Biochemist: A tryptophan sits among acidic side chains on our target, the DUF4259 domain-containing protein from Paenibacillus aquistagni.

The target sequence: MGAWGYGNLENDSVLDWVEELLESNDLSLISEAIDEVLEDDELDADTASIAIGAAEVLAALQGRHGEEAYDEELAAWMKQRLGQGADLLPKAQAALTKILDESELKTLWEESESYEEWVRTIKELEQRLVNKR

The starting antibody Fv: VH: DVQLQESGPSLVKPSQTLSLTCSVTGDSVTSRAWSWIRKFPGNRLEYMGYVRKSGRAYYNPSLKSRISITRDTSKNQYYLDLNSVTTEDTATYYCANRALSYWGQGTLVTVSA VL: DIVLTQSPATLSVTPGNSVSLSCRASQSILRGVHWYQQKSHESPRLLIKAASTLESGIPSRFSGSGSGTDFTLSINSVETEDFGMYFCQQVLSRSKTFGGGTKLEIK

The predicted pose of the binder on its target:
Amino acid sequence: MGAWGYGNLENDSVLDWVEELLESNDLSLISEAIDEVLEDDELDADTASIAIGAAEVLAALQGRHGEEAYDEELAAWMKQRLGQGADLLPKAQAALTKILDESELKTLWEESESYEEWVRTIKELEQRLVNKR
Amino acid sequence: DVQLQESGPSLVKPSQTLSLTCSVTGDSVTSRAWSWIRKFPGNRLEYMGYVRKSGRAYYNPSLKSRISITRDTSKNQYYLDLNSVTTEDTATYYCANRALSYWGQGTLVTVSA
Amino acid sequence: DIVLTQSPATLSVTPGNSVSLSCRASQSILRGVHWYQQKSHESPRLLIKAASTLESGIPSRFSGSGSGTDFTLSINSVETEDFGMYFCQQVLSRSKTFGGGTKLEIK
């Protein structure tokens, strides 16, 4: 709970956001989380963390989920919306790029022993967001 | 430069709703996320929540059922409503941007019968 | 919930001497600490972001260090305008929890 893992859903900010997501019926919270990263002049760590979590959910909706076991309620929520949100993929990628390039969250990770794992985890997520043609 | 000014009642009775206004000058209320913070007697600070550029708000979980943060773009203001107050809500209330680099002067609100 | 414990509660110092203020988190928060100063009858003022990054306009006698659970704000050669309250804040979770503060006062 209080230990910060480098997994895309392994933080309190994302878990709180997921509780809000589960009460919604559409993807507006996902779109908004991504937009806040792209529009924010000063990107703080909880905003970035939530956007990473939103991008993870978006990838799973495309059938490209990660190795993490999703909470049962989140998995059920996503199952009813499989295939939705492809139009959000380009901006989710742009948000992850911005987070890795320059963000408060990056600053907090940079000198930790898990920095390289965090970066690798985000880059792996970026690959899962790419539309294959 | 951004300037923030709190306004509202200095005395509120228990069980009522505490309502405060933050007037923003030097920036549009829609161009940033804006916060409310309070300082209790004894110098303890609490981050209460913020309203985003989109108009959606986030609230500290300890206040979630009682708090509302909203804005009025035509007046360039944003608001705090805190329901069902008790004497434990007596504090100095500050408005600020989300990054907490700009702060209002603060307004003392006393909750008493 | 992340709890921040600041110590000491009060620190008395003669101007010109240096001090260190402690902030301890109940769990690791990486470098996710901001530091604020609040003088009497003033609003808080952001001093340091992310444990060690000094805000523009803040005197270089202020510095911050630490990561994980233990963080320190240092003031090199305290000046009379430095007396007041100092707060740490965690910035990883939405609650954005503040520490209880340290009062820096003249000895």

Structural biologist: Every structure and binding effect here is computed, with none tested by experiment. HC and LC mark the antibody's heavy and light chains, each numbered sequentially; unlabelled residues are the target's.

Biochemist: Take HC Y58→R with LC R31→Y. The tyrosine has no lasting contact; the arginine meets L108 and salt-bridges E111. Where does this candidate land relative to the start?

Structural biologist: Far below it, in the prediction. No reliable pose emerges, so neither change can be singled out.

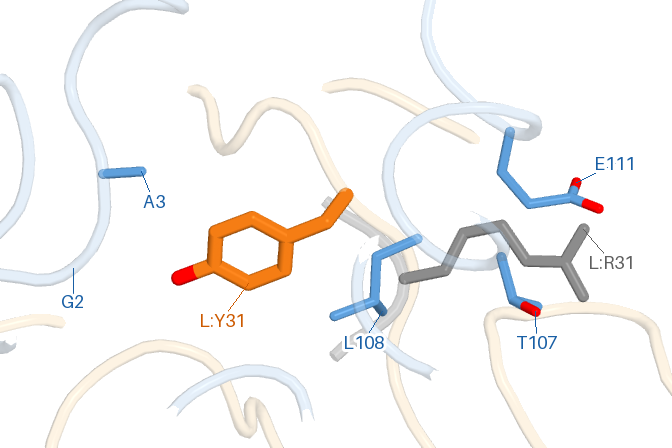
LC R31→Y, old side chain gray and new orange, with target L108 and E111 in blue. Dashes in these pictures mark polar contacts in a single prediction; the discussion ignores those that don't recur across predictions.

Biochemist: LC A50 grazes T107 and L108. Does LC A50→K bind more tightly than the start?

Structural biologist: No, it is predicted to bind far less tightly, with no dependable pose. Lysine may be hard to accommodate here.

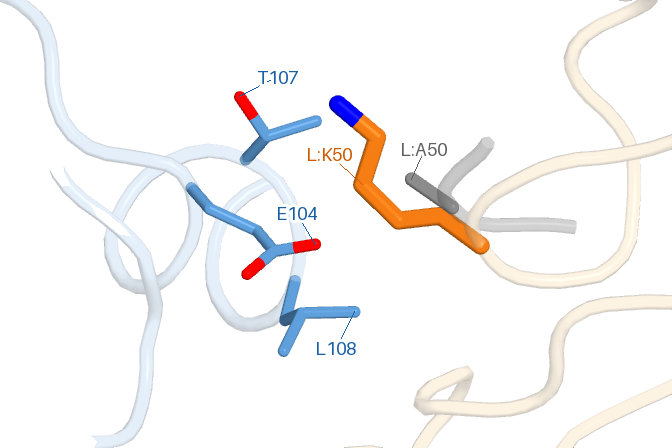
LC A50→K with target E104, T107 and L108.

Biochemist: HC R98 salt-bridges D40 and D44 and hydrogen-bonds T47, while LC R31 pairs with E111. With HC R98→K and LC R31→L, would binding suffer?

Structural biologist: No, predicted binding improves, and both changes enter the running best. In a shifted pose, lysine keeps D44 and T47, and leucine rests against A3 and W109. That nonpolar patch may suit leucine, though the two effects cannot be separated.

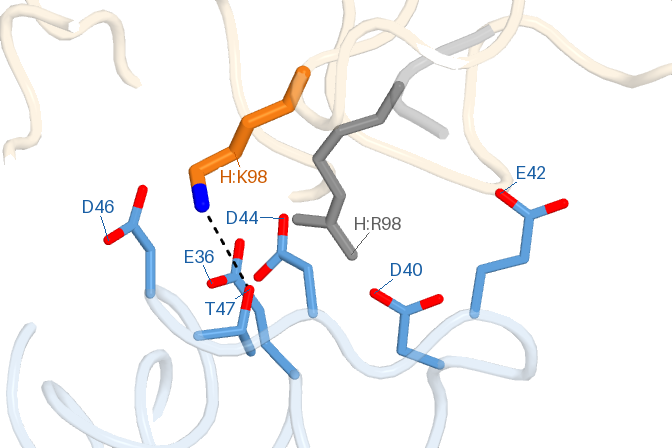
HC R98→K with target D40, D44 and T47.

Biochemist: HC A99 brushes D44; LC L92 contacts N11, A45 and L105, its backbone bonding to S13. Does HC A99→P with LC L92→M enhance binding?

Structural biologist: No, it reduces modelled binding. The pose moves, proline meeting E42 and E104 and methionine turning to A3. Losing leucine's contacts may outweigh these gains.

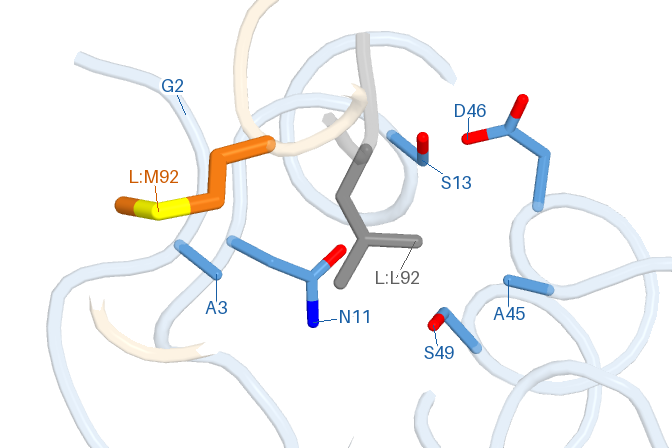
LC L92→M with target A3, N11, S13 and A45.

Biochemist: LC K49 skims E104 and L108. Would LC K49→Y, plus LC L92→K at that same leucine, tighten or loosen the grip?

Structural biologist: Loosen it greatly, by prediction. The antibody shifts, tyrosine finds no stable partner, and lysine only grazes S13. A charge probably fits leucine's partly nonpolar niche poorly.

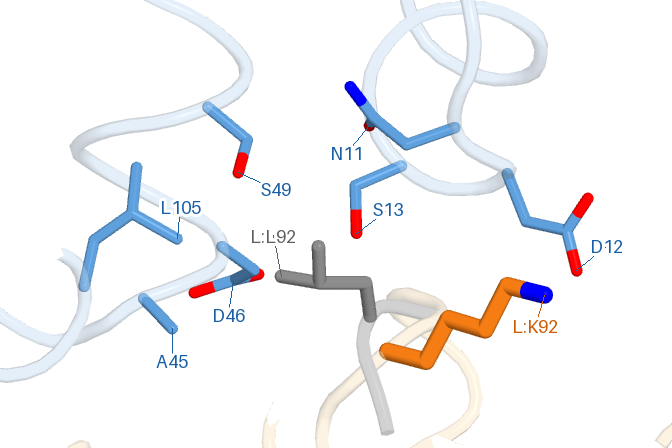
LC L92→K with target S13, A45 and L105.

Biochemist: HC Y58 now hydrogen-bonds D16. Where does HC Y58→L land relative to the running best?

Structural biologist: Below it, as computed. Leucine scarcely reaches E20 and lacks a hydroxyl for D16, though light-chain contacts lost alongside may also matter.

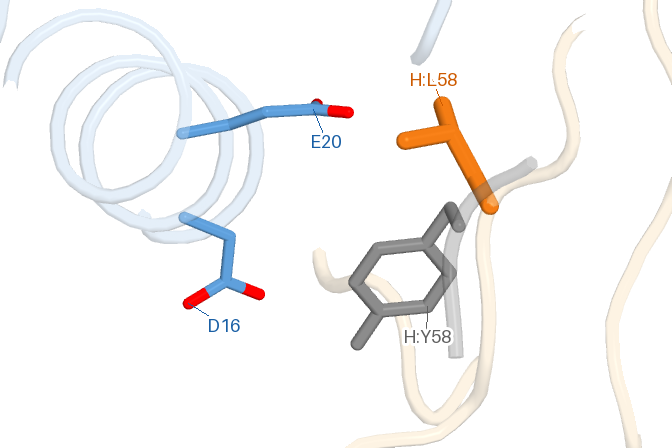
HC Y58→L with target D16 and E20.

Biochemist: LC L30 lies against W4, G5 and W109, and LC A50 brushes L108. Does LC L30→V with LC A50→K bind more tightly?

Structural biologist: No, less tightly in the model. Valine keeps both tryptophans and the backbone bond to A3; lysine reaches L108 and E111's backbone. These contacts don't explain the decline.

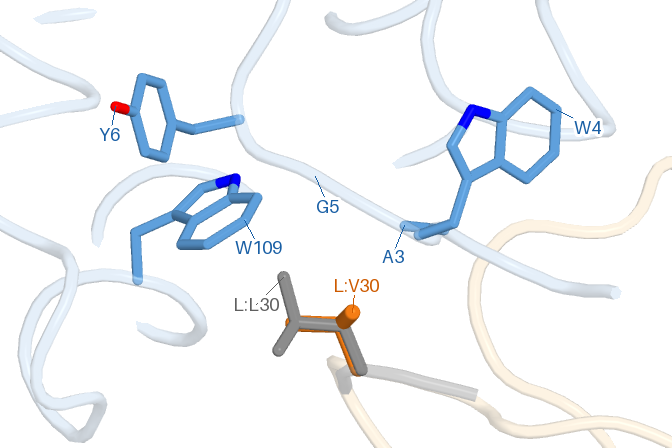
LC L30→V with target A3, W4, G5 and W109.

Biochemist: HC K98 holds D44 and T47. LC R94 lies along S13, W17 and I50 and salt-bridges D16 and E20. With HC K98→R and LC R94→S, would binding suffer?

Structural biologist: Yes, predicted binding suffers badly, leaving no trustworthy pose. The start accommodates HC R98, so I suspect the serine, which is short and uncharged.

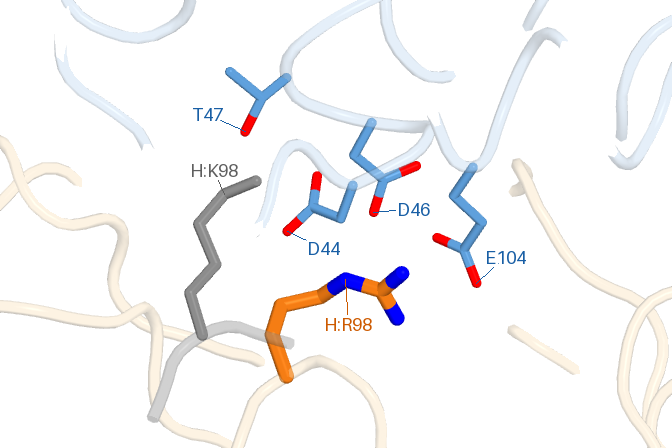
HC K98→R with target D44 and T47.

Biochemist: LC L31 touches A3 and W109. Does LC L31→M enhance binding?

Structural biologist: No, computed binding falls. Methionine reaches L105, L108 and W109, but neighbouring LC L30 loses its backbone bond to A3. The longer side chain may displace the loop.

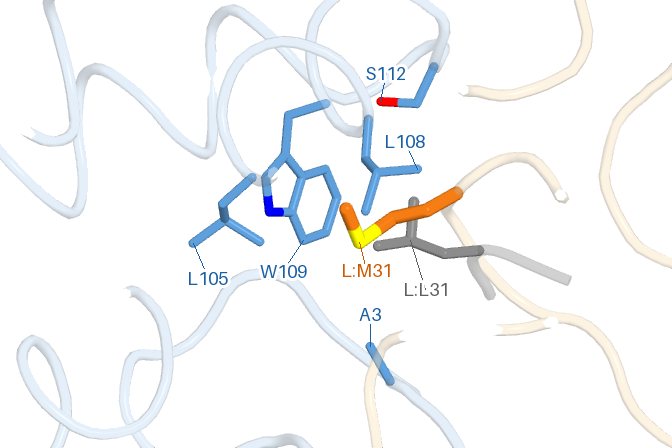
LC L31→M with target A3, L105, L108 and W109.

Biochemist: Would LC L31→R with LC L92→I, replacing the leucines against W109 and L105 respectively, tighten or loosen the grip?

Structural biologist: Likely neither, the model suggests, so the running best stays. In an altered pose, arginine meets L108 and E111 and isoleucine meets W4, perhaps offsetting the lost packing.

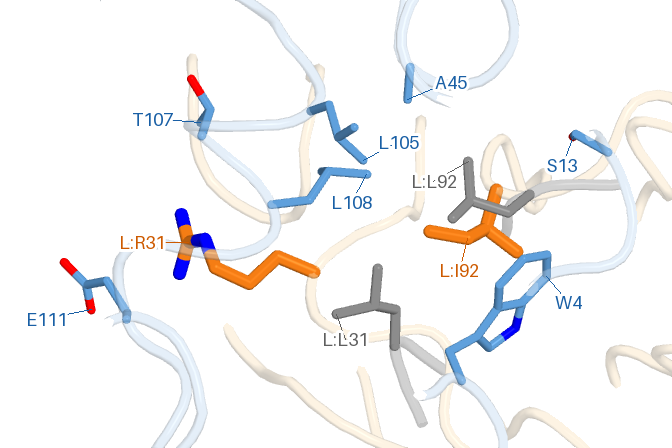
LC L92→I and LC L31→R with target W4, S13, L108 and E111.

Biochemist: HC K53 only skirts E36, E39 and D40. Where does HC K53→N land?

Structural biologist: On par with the running best in the prediction, and it is not kept. Asparagine also hardly touches E36 and D40, suggesting this position contributes little.

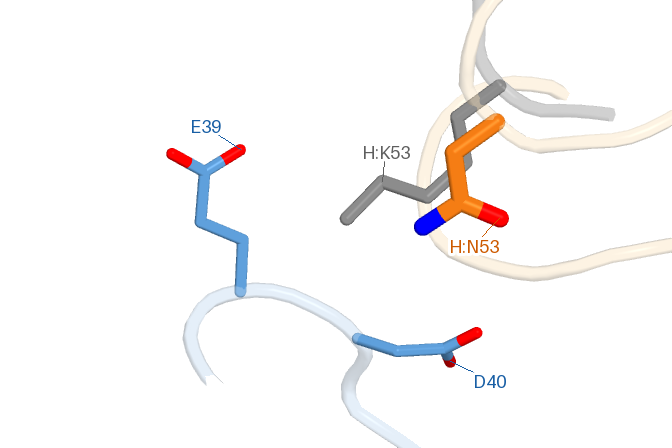
HC K53→N with target E39 and D40.

Biochemist: HC S54 hydrogen-bonds E32. Does HC S54→N bind more tightly?

Structural biologist: Yes, tighter binding is predicted, making this the running best. Asparagine merely brushes E32, but HC Y50 and HC K98 gain E36, and HC R52 gains E39. The benefit seems indirect, through better pairing along this acidic helix.

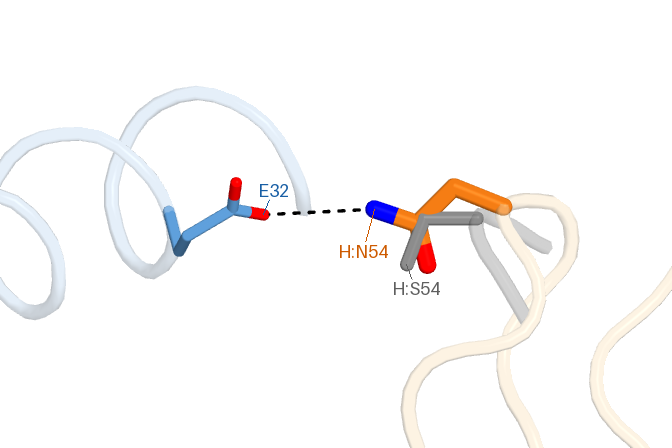
HC S54→N with target E32, the old binder laid onto the new pose.

Biochemist: LC L31 now rests on L108 and W109. With LC L31→I, would binding suffer?

Structural biologist: Yes, it is expected to. Isoleucine keeps both partners, but LC S93 and LC K96 lose their bonds to D46. Branching nearer the backbone may nudge the light chain.

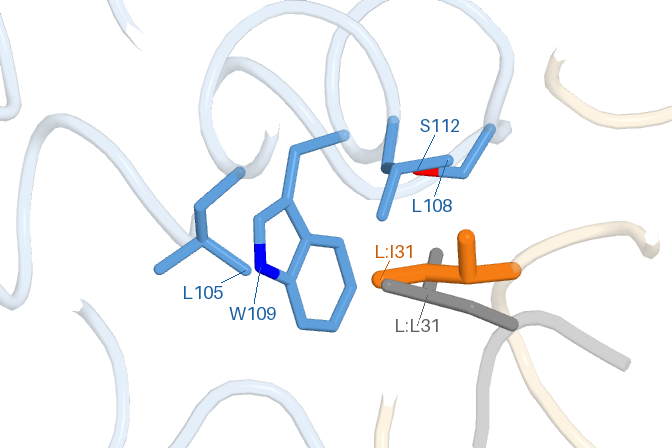
LC L31→I with target L108 and W109.

Biochemist: LC R94 spans S13, D16, W17 and I50 and salt-bridges E20. Does LC R94→K enhance binding?

Structural biologist: No, it sharply reduces predicted binding. Lysine only grazes S13, D16 and D46. Charge alone seems insufficient; arginine's reach and flat guanidinium probably allow packing and pairing together.

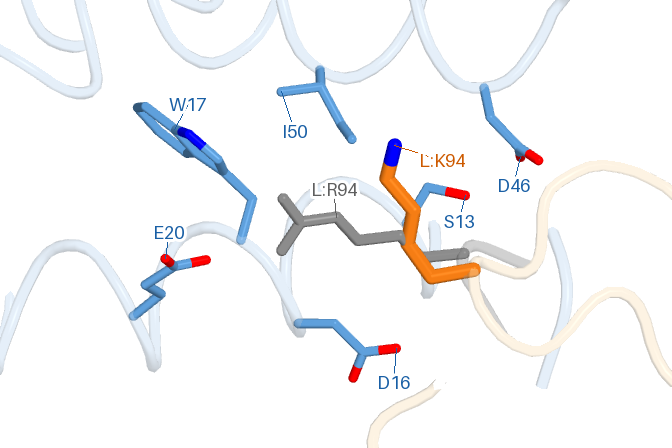
LC R94→K with target D16, W17, E20 and I50.

Biochemist: LC K49 leans on L108, and LC S93 makes backbone hydrogen bonds with S13 and D46. Would LC K49→F with LC S93→H tighten or loosen the grip?

Structural biologist: Loosen it, as modelled. Phenylalanine contacts E104, T107 and L108; histidine meets M1, D12 and S13 and bonds to D16. Losses elsewhere, including HC R52's bridge to E36, may cancel those gains.

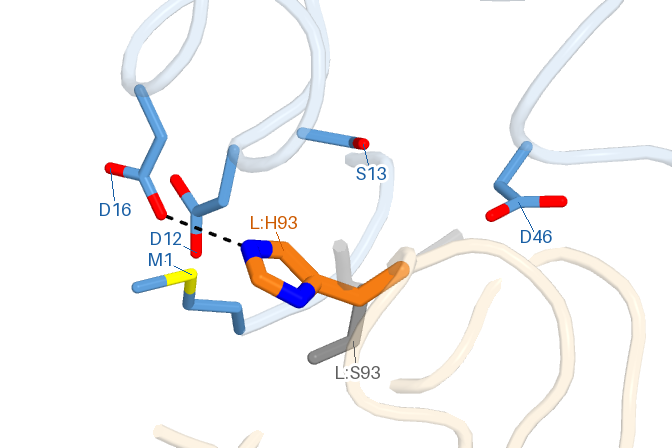
LC S93→H with target M1, D12, S13 and D16.

Biochemist: LC L31 sits against L108 and W109, and LC K96 salt-bridges D46. Where does LC L31→R with LC K96→R land?

Structural biologist: Far below the running best, by prediction. The arginines pair with E111 and D46, but the pose moves and HC R52 loses E32 and E39, which plausibly costs more.

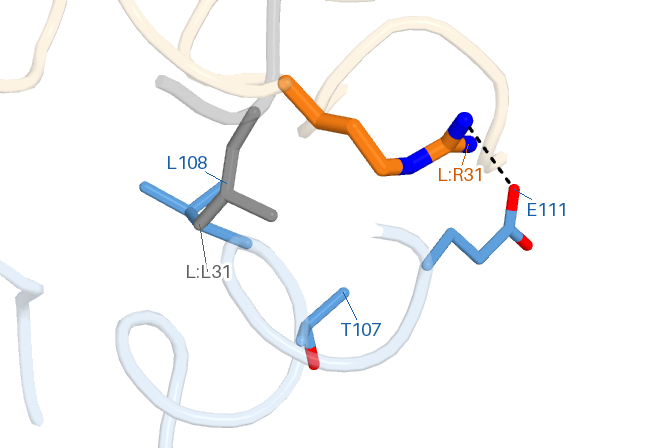
LC L31→R with target L108 and E111, the old binder laid onto the new pose.

Biochemist: Which candidate is best overall?

Structural biologist: The one carrying HC S54→N, HC R98→K and LC R31→L. It is predicted to bind better than the start, with moderate confidence in its interface.

Its sequence: VH: DVQLQESGPSLVKPSQTLSLTCSVTGDSVTSRAWSWIRKFPGNRLEYMGYVRKNGRAYYNPSLKSRISITRDTSKNQYYLDLNSVTTEDTATYYCANKALSYWGQGTLVTVSA VL: DIVLTQSPATLSVTPGNSVSLSCRASQSILLGVHWYQQKSHESPRLLIKAASTLESGIPSRFSGSGSGTDFTLSINSVETEDFGMYFCQQVLSRSKTFGGGTKLEIK

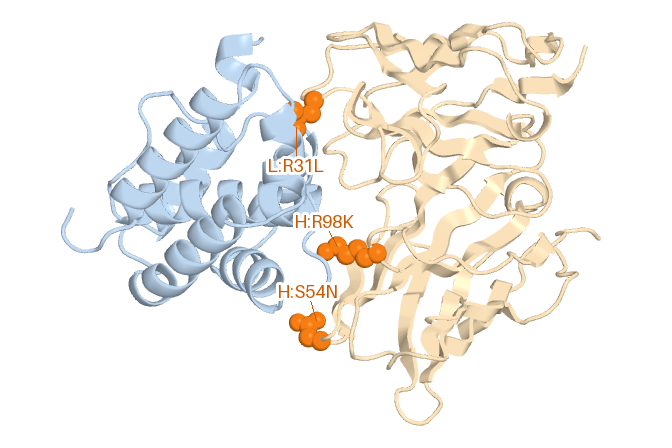
The final complex, target pale blue and binder pale orange, with side chains that differ from the start as orange spheres.

Biochemist: So what does this target want from a binder?

Structural biologist: The predictions favor well-placed positive charges beside nonpolar packing. The clearest preference is arginine at LC 94, against W17 and E20. HC R52 and HC K98 serve the acidic helix around E36, helped indirectly by asparagine at HC 54, while HC R32 pairs with E42 and LC K96 with D46. Leucines at LC 30, 31 and 92 cover the patch formed by L105, L108 and W109.

They disfavor lysine at LC 94 or LC 50, methionine or isoleucine at LC 31, and leucine at HC 58. A charge at LC 92 also looks risky, though it appears only in a paired change. Even a conservative swap that keeps its own partners can cost bonds elsewhere in the interface.